A binder for this site on UPF0235 protein CMH61_00180, from the DPANN group of archaea, has to deal with charge and grease side by side. A helix lined with arginines runs into a lysine-bearing loop, and next to it lie exposed leucines and isoleucines, including the C-terminal residue. The binder is an antibody Fv, with VH and VL each numbered sequentially.

Target sequence: MSINLSKYITNSTLKVRVVPNSSRTELVEENNQLKLYLKSVPEKGKANRELVRYFRRCLKLSVEIISGKTSRNKVLRIL

Starting design: VH: EVQLVESGGGLVKPGGSLRLSCAASGYTISSYQNHWVRQAPGKGLEWIGYINLLFNITHYNEKFKTRFTISVDKAKNSAYLQMNSLRAEDTAVYYCTRPSPGNNSFDYWGQGTLVTVSS VL: DIQMTQSPSSLSASVGDRVTITCRASEDILKDLAWYQQKPGKVPKLLIYDSSKLQTGVPSRFSGTGSGTDYTLTISSLQPEDVATYFCQQAFIVFTTFGQGTKLEIK

In silico complex, binder last:
């Protein structure tokens, strides 16, 4: 359950692949990659807002999406 | 008991500079975000910016970005707001605040320190 | 930048009245909205966080509701000590913003 996020952080950024329309919200580590399952449908904006809130509320990490706003592969800047 | 105490306010002429202090007690300031908020007399609340010491990151409301700087002195358990090129519209009570982890709402506020910018 | 528009800017009401103050965000803030009370000469006090959760020590006559962009603070039966300015805040991102405030007075 515990993921060491620091191994994925370079220059205050991290990469995550989003899997929308899931039964639950959960961050997992697969094949040395971060995947974030989100409940929201893959409509523009909804999954991105859920991602930002999840990182803040569950991981205590404020982030903004700097690349991949319309892609499942996202680059996040730590705020 | 958590307490935040601002100091360093006073009267300053336009174009001047002033450094405000926020002394924290009851917790370690470097373990939390430190925010600054101001309120002009009779006016609303205006967020200034914050410091995230875990990543040595500061961010500011665009309005203040070139004139105001937030810093922390871990040894003194204190935060600071350096204000330069002050204008009459910077006259306000300045608060330091702390959100709880995972939230951006402010459950702890200092009592505020008044800055008056006047000729 | 997420803009917060508060309405009304001021109101007067009688003791015992139901008072409603609204707050609109320029974009969906996922219920990450806070309400503050500031009595004259005092510092702001957190009343409600996460749109509807009462902060410890806040009287039960205060309640919050809303989702998406539209949020409401309600005082079910106004009391004399509720004279204050009320502020909403989007707490969704760290670049937080406040509504302009609502000044509440007793008639």
């Amino acid at each position: 359950m515990s993921i060491n996020l620091s191994k994925y952080i370079t220059n205050s950024t991290l990469k995550v692949r989003v899997v929308p329309n899931s039964s639950r919200t959960e961050l997992v580590e697969e094949n040395n990659q971060l995947k974030l399952y989100l409940k929201s449908v893959p409509e523009k904006g909804k999954a991105n807002r859920e991602l930002v809130r999840y990182f803040r509320r569950c991981l205590k990490l404020s982030v903004e999406i700097i690349s991949g706003k319309t892609s499942r592969n996202k680059v996040l800047r730590i705020l | 008991e958590v307490q935040l105490v601002e100091s360093g306010g006073g009267l300053v002429k336009p174009g001047g500079s002033l450094r405000l202090s926020c002394a924290a007690s009851g917790y370690t300031i470097s373990s939390y975000q430190n925010h600054w908020v101001r309120q002009a007399p009779g006016k609303g609340l205006e967020w200034i910016g914050y410091i995230n010491l875990l990543f040595n990151i500061t961010h500011y409301n665009e309005k203040f970005k070139t004139r105001f700087t937030i810093s922390v002195d871990k040894a003194k358990n204190s935060a600071y707001l350096q204000m330069n090129s002050l204008r009459a519209e910077d006259t306000a009570v300045y608060y330091c605040t702390r959100p709880s982890p995972g939230n951006n709402s402010f459950d702890y506020w200092g009592q505020g320190t008044l800055v008056t910018v006047s000729s | 930048d997420i803009q917060m528009t508060q309405s009304p800017s001021s109101l007067s009401a009688s003791v015992g009245d139901r008072v409603t103050i609204t707050c609109r965000a320029s974009e969906d803030i996922l219920k990450d909205l806070a309400w503050y009370q500031q009595k004259p000469g005092k510092v702001p006090k957190l009343l409600i966080y996460d749109s509807s959760k009462l902060q410890t020590g806040v009287p039960s006559r205060f309640s919050g509701t809303g989702s998406g962009t539209d949020y409401t603070l309600t005082i079910s039966s106004l009391q004399p000590e509720d004279v204050a300015t009320y502020f909403c805040q989007q707490a969704f991102i760290v670049f937080t913003t406040f509504g302009q405030g609502t000044k509440l007075e007793i008639k």

All structures and binding effects described here are computed, not measured. Each mutant is built on and compared with the reference, the best design so far, which is initially the starting design.

## Mutant 1: VH 50, VL 30 and 92

The swaps are Y to N at VH position 50, L to F at VL 30 and F to L at VL 92. Y50 packs on target L79 and hydrogen-bonds to its backbone. L30 lies against target R49 and R53, while F92 covers R49 and V52 and makes a backbone hydrogen bond to R56.

Computed binding goes down sharply, and no reliable pose emerges. Both the helix and the terminal contacts are disturbed, so the cause cannot be localized.

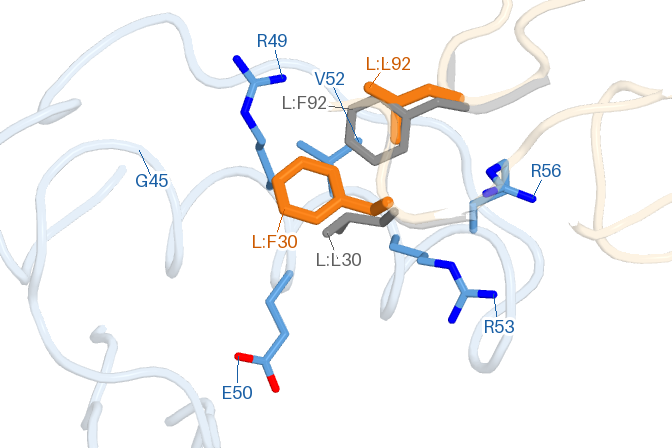
VL L30F and F92L, overlaid on the reference pose near target R49, V52 and R53, with old side chains gray, new ones orange and target residues blue. The close-ups each come from a single predicted structure, whose polar contacts are dashed; a bond that most other predictions lack is treated as absent in the text.

## Mutant 2: VL 32 and 91

VL takes D to Q at position 32 and A to D at 91. D32 forms salt bridges with target R53, R56 and R57, whereas A91 only grazes R56.

The pair is predicted to be very damaging, leaving the placement uncertain. An acid at 91 apparently cannot replace one at 32, or brings problems of its own.

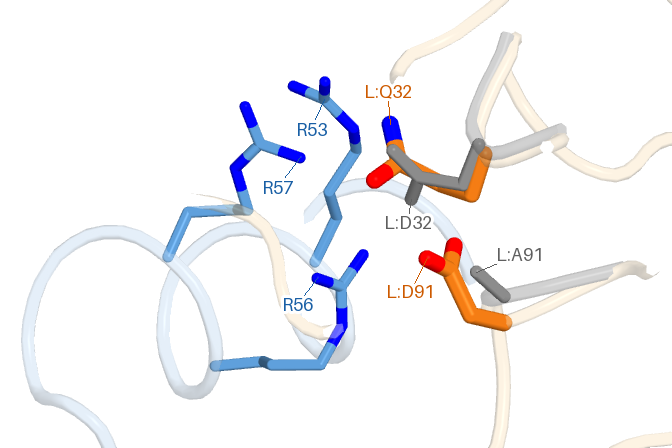
VL D32Q and A91D, overlaid on the reference pose by target R53, R56 and R57.

## Mutant 3: VH 55 and VL 92

Here F goes to V at VH position 55 and F to W at VL 92. F55 rests on target L61 and I78, and F92 on R49 and V52.

The mutant scores far below the reference and has no dependable pose. Valine may be too short for the hydrophobic patch, or tryptophan too broad for the helix.

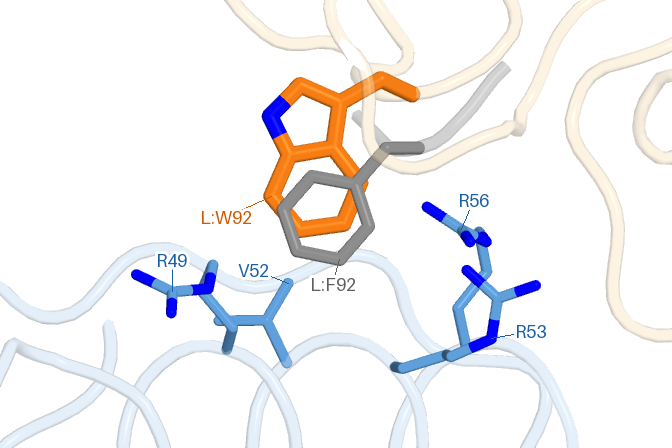
VL F92W beside target R49, V52, R53 and R56.

## Mutant 4: VH 55, VL 32 and 95

This mutant combines F to T at VH position 55, D to Q at VL 32 and F to T at VL 95. The old residues contact target L61 and I78, the helix arginines, and L79, respectively.

Predicted affinity is much lower, with no trustworthy complex. Giving up aromatic surface and a negative charge together probably weakens both halves of the interface.

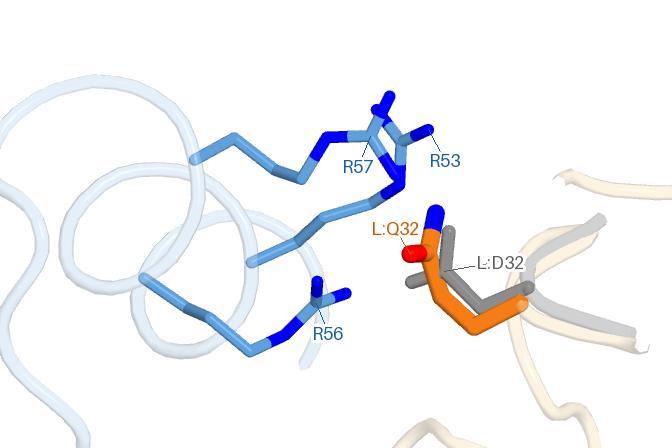
VL D32Q, overlaid on the reference pose by target R53, R56 and R57.

## Mutant 5: VH 102 and VL 92

Tyrosine enters twice, as G to Y at VH position 102 and F to Y at VL 92. Both old residues hydrogen-bond to target R56 through their backbones, and F92 also covers R49 and V52.

These swaps are expected to hurt badly, and the pose is unresolved. Either the ring in CDR-H3 or the added hydroxyl in CDR-L3 could be responsible.

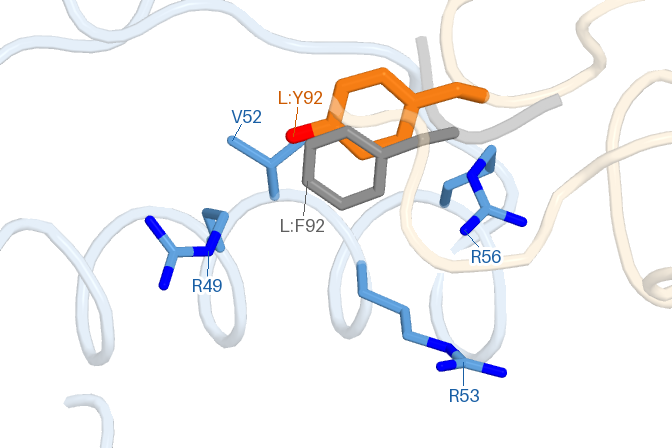
VL F92Y with target R49, V52, R53 and R56.

## Mutant 6: VH 33 and 102, VL 96

The swaps are Q to E at VH position 33, G to K at VH 102 and T to F at VL 96. Q33 brushes target S62, the G102 backbone bonds to R56, and T96 has no consistent contact.

Computed binding goes up, and this mutant becomes the reference. E33 forms a salt bridge to R56, while K102 only skims R57 and K60, and F96 skims R56. VH N104 now packs against and hydrogen-bonds to R56, and the VH P101 backbone bonds to K60. In exchange, VL D32 lets go of R56, and packing is lost between VH F55 and I78 and between VL E27 and R49. The gain plausibly comes from VH taking over R56, though no swap is tested alone.

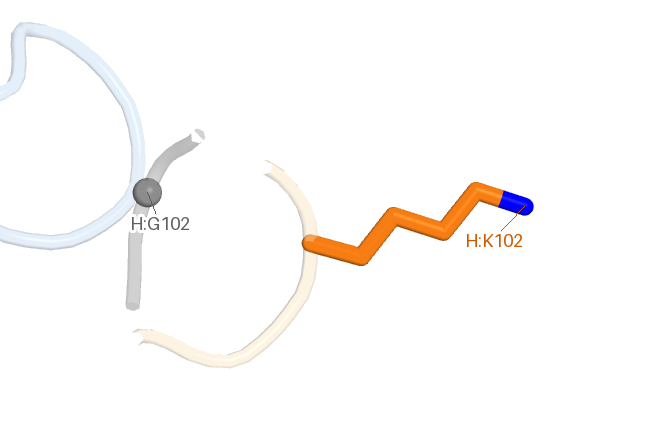
VH G102K, with the earlier binder overlaid on the mutant's pose and no target residue near enough to draw.

## Mutant 7: VH 104 and VL 30

N goes to R at VH position 104, and L to Y at VL 30. N104 holds target R56, and L30 packs on R49 and R53.

Predicted affinity falls steeply, and no convincing pose is found. An arginine facing R56 would be expected to repel it, although the tyrosine may also fit poorly.

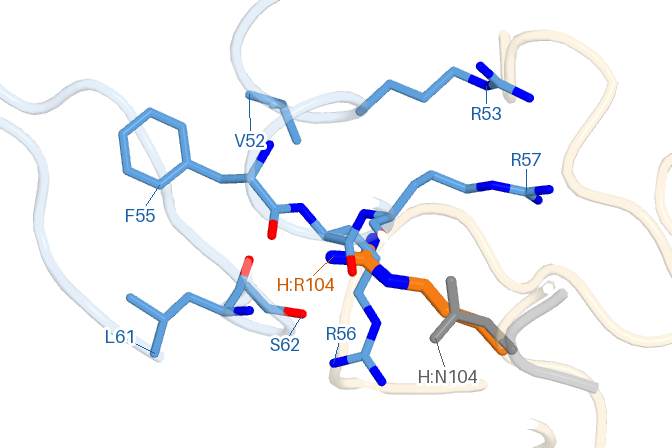
VH N104R, overlaid on the reference pose near target R53, R56, R57 and S62.

## Mutant 8: VH 55, VL 29 and 30

The swaps are F to Y at VH position 55, I to P at VL 29 and L to R at VL 30. F55 now sits on target I9 and L61, I29 is marginally in touch with R49, and L30 lies on R49 and R53.

The combination scores far below the reference, without a settled pose. Proline could distort CDR-L1, and R30 would bring positive charge to an already positive helix.

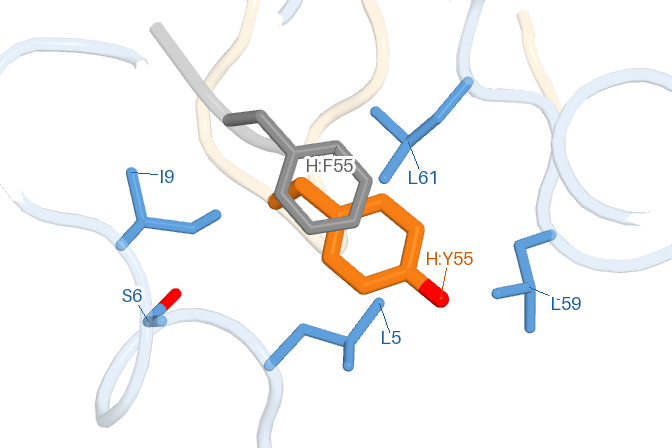
VH F55Y among target L5, I9, L59 and L61.

## Mutant 9: VH 33, 99 and 104

VH takes E to Q at position 33, P to Q at 99 and N to Q at 104. All three face target R56: E33 through a salt bridge, P99 glancingly, and N104 through packing and a hydrogen bond.

The set is predicted to be highly damaging and yields no reliable complex. This fits the idea that R56 needs an acid and a precisely placed amide, though losing the proline may also reshape CDR-H3.

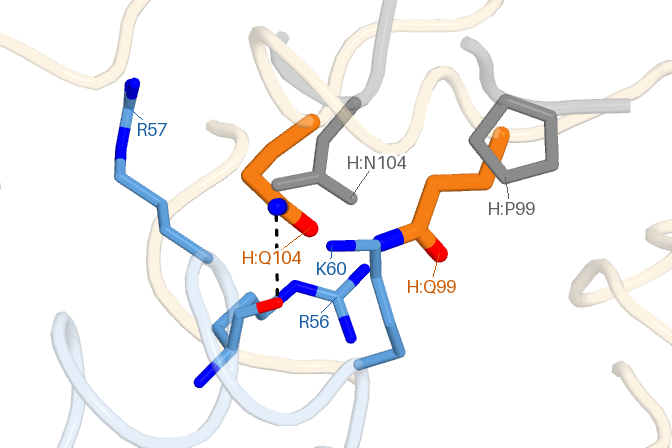
VH N104Q and P99Q near target R56, R57 and K60.

## Mutant 10: VH 55 and 101, VL 32

F goes to Y at VH position 55, P to D at VH 101 and D to E at VL 32. F55 packs on target I9 and L61, the P101 backbone bonds to K60, and D32 pairs with R53 and R57.

These swaps are expected to help, and all three pass into the reference. Y55 extends the ring's contacts to L5, and E32 preserves the salt bridges. D101 hardly meets K60, but the backbones of VH S100 and N103 now bond to it, and VL L30 reaches E50. Removing proline may let CDR-H3 settle around the lysine. Since Y55 also appears in mutant 8, the VL swaps are the likelier culprits there.

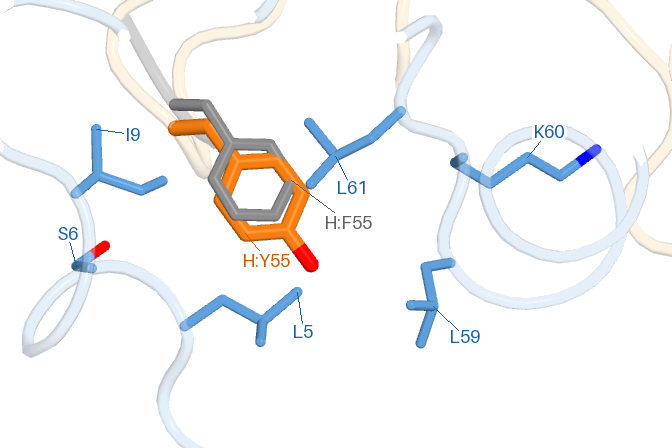
VH F55Y with target L5, I9, K60 and L61.

## Mutant 11: VH 52 and VL 92

The swaps are N to L at VH position 52 and F to I at VL 92. N52 lightly touches target K60, while F92 spreads over R49, V52 and R53.

Computed binding drops a long way. L52 merely grazes L61, and I92 grazes V52 and R56. VH N104 loses its hydrogen bond to R56 and VL L30 leaves E50, although VL F95 regains L79. A branched side chain seems unable to cover the helix as the flat ring does.

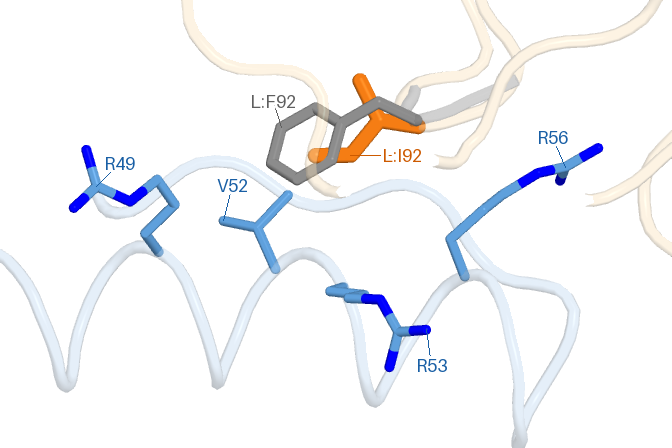
VL F92I beside target R49, V52, R53 and R56.

## Mutant 12: VH 100 and VL 95

S goes to A at VH position 100, and F to P at VL 95. S100 bonds to target K60 through its backbone, and F95 has no lasting contact.

The pair is predicted to be advantageous and is carried into the reference. A100 keeps the backbone bond, and P95 likewise stays off the target. The contacts do not explain the gain, which may reflect loop conformation.

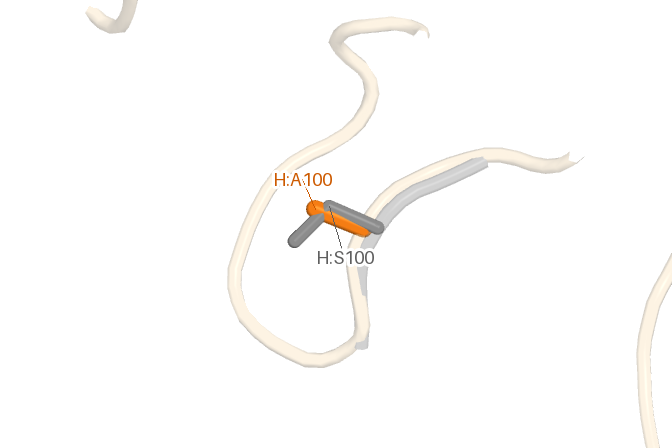
VH S100A, with no target residue close enough to be shown.

## Mutant 13: VH 33, 55 and 103

VH takes E to R at position 33, Y to I at 55 and N to R at 103. E33 pairs with target R56, Y55 rests on L5 and L61, and the N103 backbone bonds to K60.

Predicted affinity is far lower, and the pose is undetermined. Repulsion from R56 and K60 is a likely reason, perhaps compounded by loss of the ring.

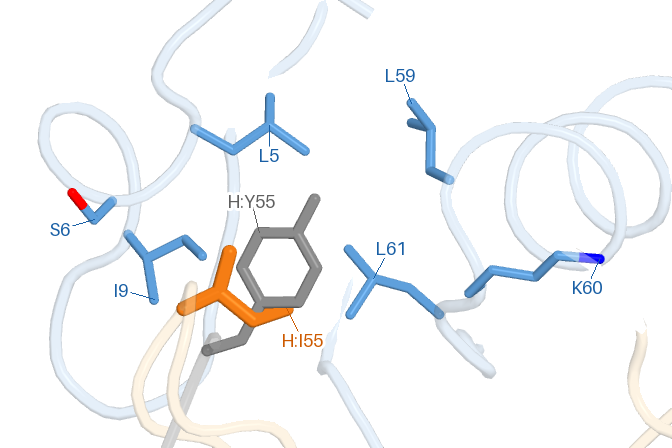
VH Y55I near target L5, I9, K60 and L61.

## Mutant 14: VL 50, 92 and 94

VL takes D to A at position 50, F to A at 92 and V to L at 94. D50 forms a salt bridge with target R57, and F92 covers R49, V52 and R53. V94 packs on S62 and L79, with a backbone bond to S62.

This mutant scores far below the reference. The alanines make only faint contact, and L94 retains just the S62 packing. VL D28 loses its backbone bond to R49, VL L30 leaves E50, and VH Y55 trades L5 for I9. The light chain's hold on the helix appears to loosen.

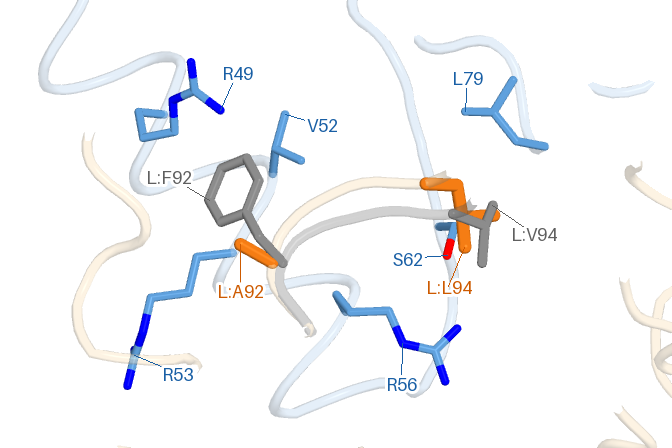
VL F92A and V94L with target R49, V52, R53, S62 and L79.

## Mutant 15: VH 55, VL 92 and 93

The swaps are Y to W at VH position 55, F to G at VL 92 and I to D at VL 93. The old residues pack on target L5 and L61, the helix, and L79, respectively.

They are expected to hurt severely, and no credible pose remains. CDR-L3 loses much of its hydrophobic surface, which could suffice whatever the tryptophan does.

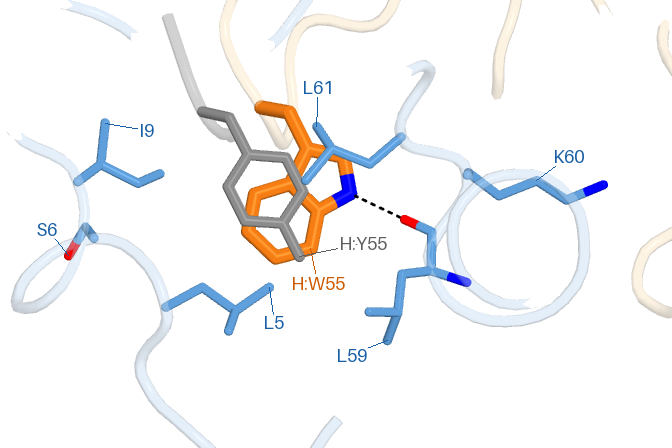
VH Y55W among target L5, I9, L59 and L61.

## Mutant 16: VH 50 and 52, VL 50

Y goes to H at VH position 50, N to Y at VH 52 and D to W at VL 50. Y50 bonds to the backbone of target L79, N52 skims K60, and D50 pairs with R57.

Computed binding goes down markedly, and the binder shifts. Y52 packs on K60 and L61, and W50 on R57, but H50 scarcely reaches L79. VH Y55 leaves L5, and VH N104 loses its bond to R56. VL K53 moves away from the like-charged R57, yet this relief and the new packing evidently do not repay the lost polar contacts.

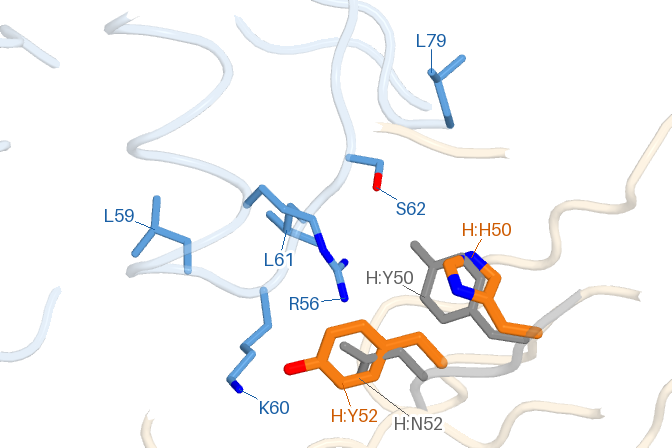
VH N52Y and Y50H near target K60, L61, S62 and L79.

## Mutant 17: VH 50 and 55

VH takes Y to R at position 50 and Y to G at 55. Y50 hydrogen-bonds to target L79, and Y55 lies on L5 and L61.

The result is predicted to be strongly damaging, with no well-defined placement. Without these rings, CDR-H2 probably has too little to offer the hydrophobic patch.

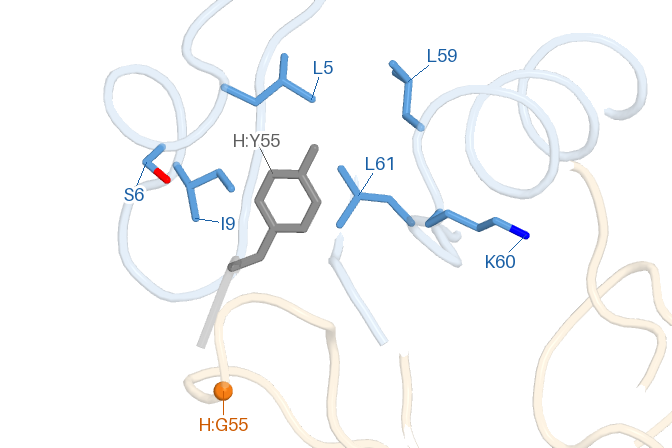
VH Y55G, overlaid on the reference pose by target L5, I9 and L61.

## Mutant 18: VH 55 and 104, VL 96

The swaps are Y to K at VH position 55, N to Y at VH 104 and F to I at VL 96. Y55 packs on target L5 and L61. N104 now hydrogen-bonds to both R56 and K60, and it and F96 pack on R56.

Predicted affinity is much lower, and the pose moves. K55 and I96 find no stable partner, while Y104 packs on R56 and bonds to S62 instead. VH A100 and N103 release K60, and VH H59 leaves L79. The larger residue at 104 may displace CDR-H3 just as packing elsewhere is lost.

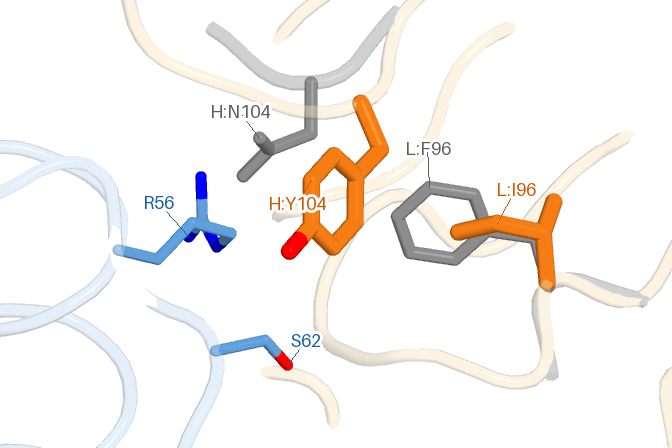
VH N104Y and VL F96I by target R56 and S62, with the earlier binder overlaid on the mutant's pose.

## What the predictions favor

The best design is mutant 12, with a confidently modelled interface and predicted binding far above the start. It carries VH E33, Y55, A100, D101 and K102, and VL E32, P95 and F96.

Final design: VH: EVQLVESGGGLVKPGGSLRLSCAASGYTISSYENHWVRQAPGKGLEWIGYINLLYNITHYNEKFKTRFTISVDKAKNSAYLQMNSLRAEDTAVYYCTRPADKNNSFDYWGQGTLVTVSS VL: DIQMTQSPSSLSASVGDRVTITCRASEDILKELAWYQQKPGKVPKLLIYDSSKLQTGVPSRFSGTGSGTDYTLTISSLQPEDVATYFCQQAFIVPFTFGQGTKLEIK

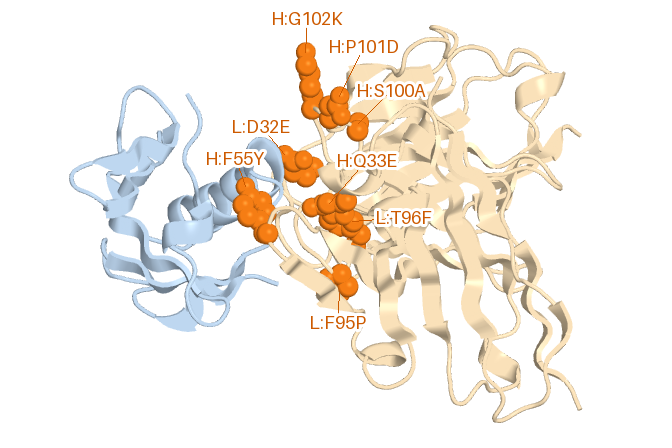
The whole final complex, with the target pale blue, the binder pale orange and side chains that differ from the start as orange spheres.

Because every mutant combines swaps, these preferences are inferences. The predictions favor acids facing the target's arginines: VL E27 for R49, VL E32 for R53 and R57, VL D50 for R57, and VH E33 for R56. Target R56 is also flanked by the small amide of VH N104 and the ring of VL F96, while K60 is held by N104 and the CDR-H3 backbone.

The helix also wants nonpolar cover, from leucine at VL 30 and phenylalanine at VL 92. Every mutant that replaces either is predicted to fare much worse. Target L5 and L61 suit a six-membered ring at VH 55, tyrosine in the best design. VH I57 covers I78, and the terminal L79 takes a hydrogen bond from VH Y50 and packing from VH H59 and VL I93 and V94.

The predictions argue against neutralizing the acids, enlarging VH N104, trading these rings for small side chains, or pointing arginine at the basic residues. Positive charge seems acceptable at the margin, as with VH K102, but is best kept away from VH 33, VH 104 and VL 30.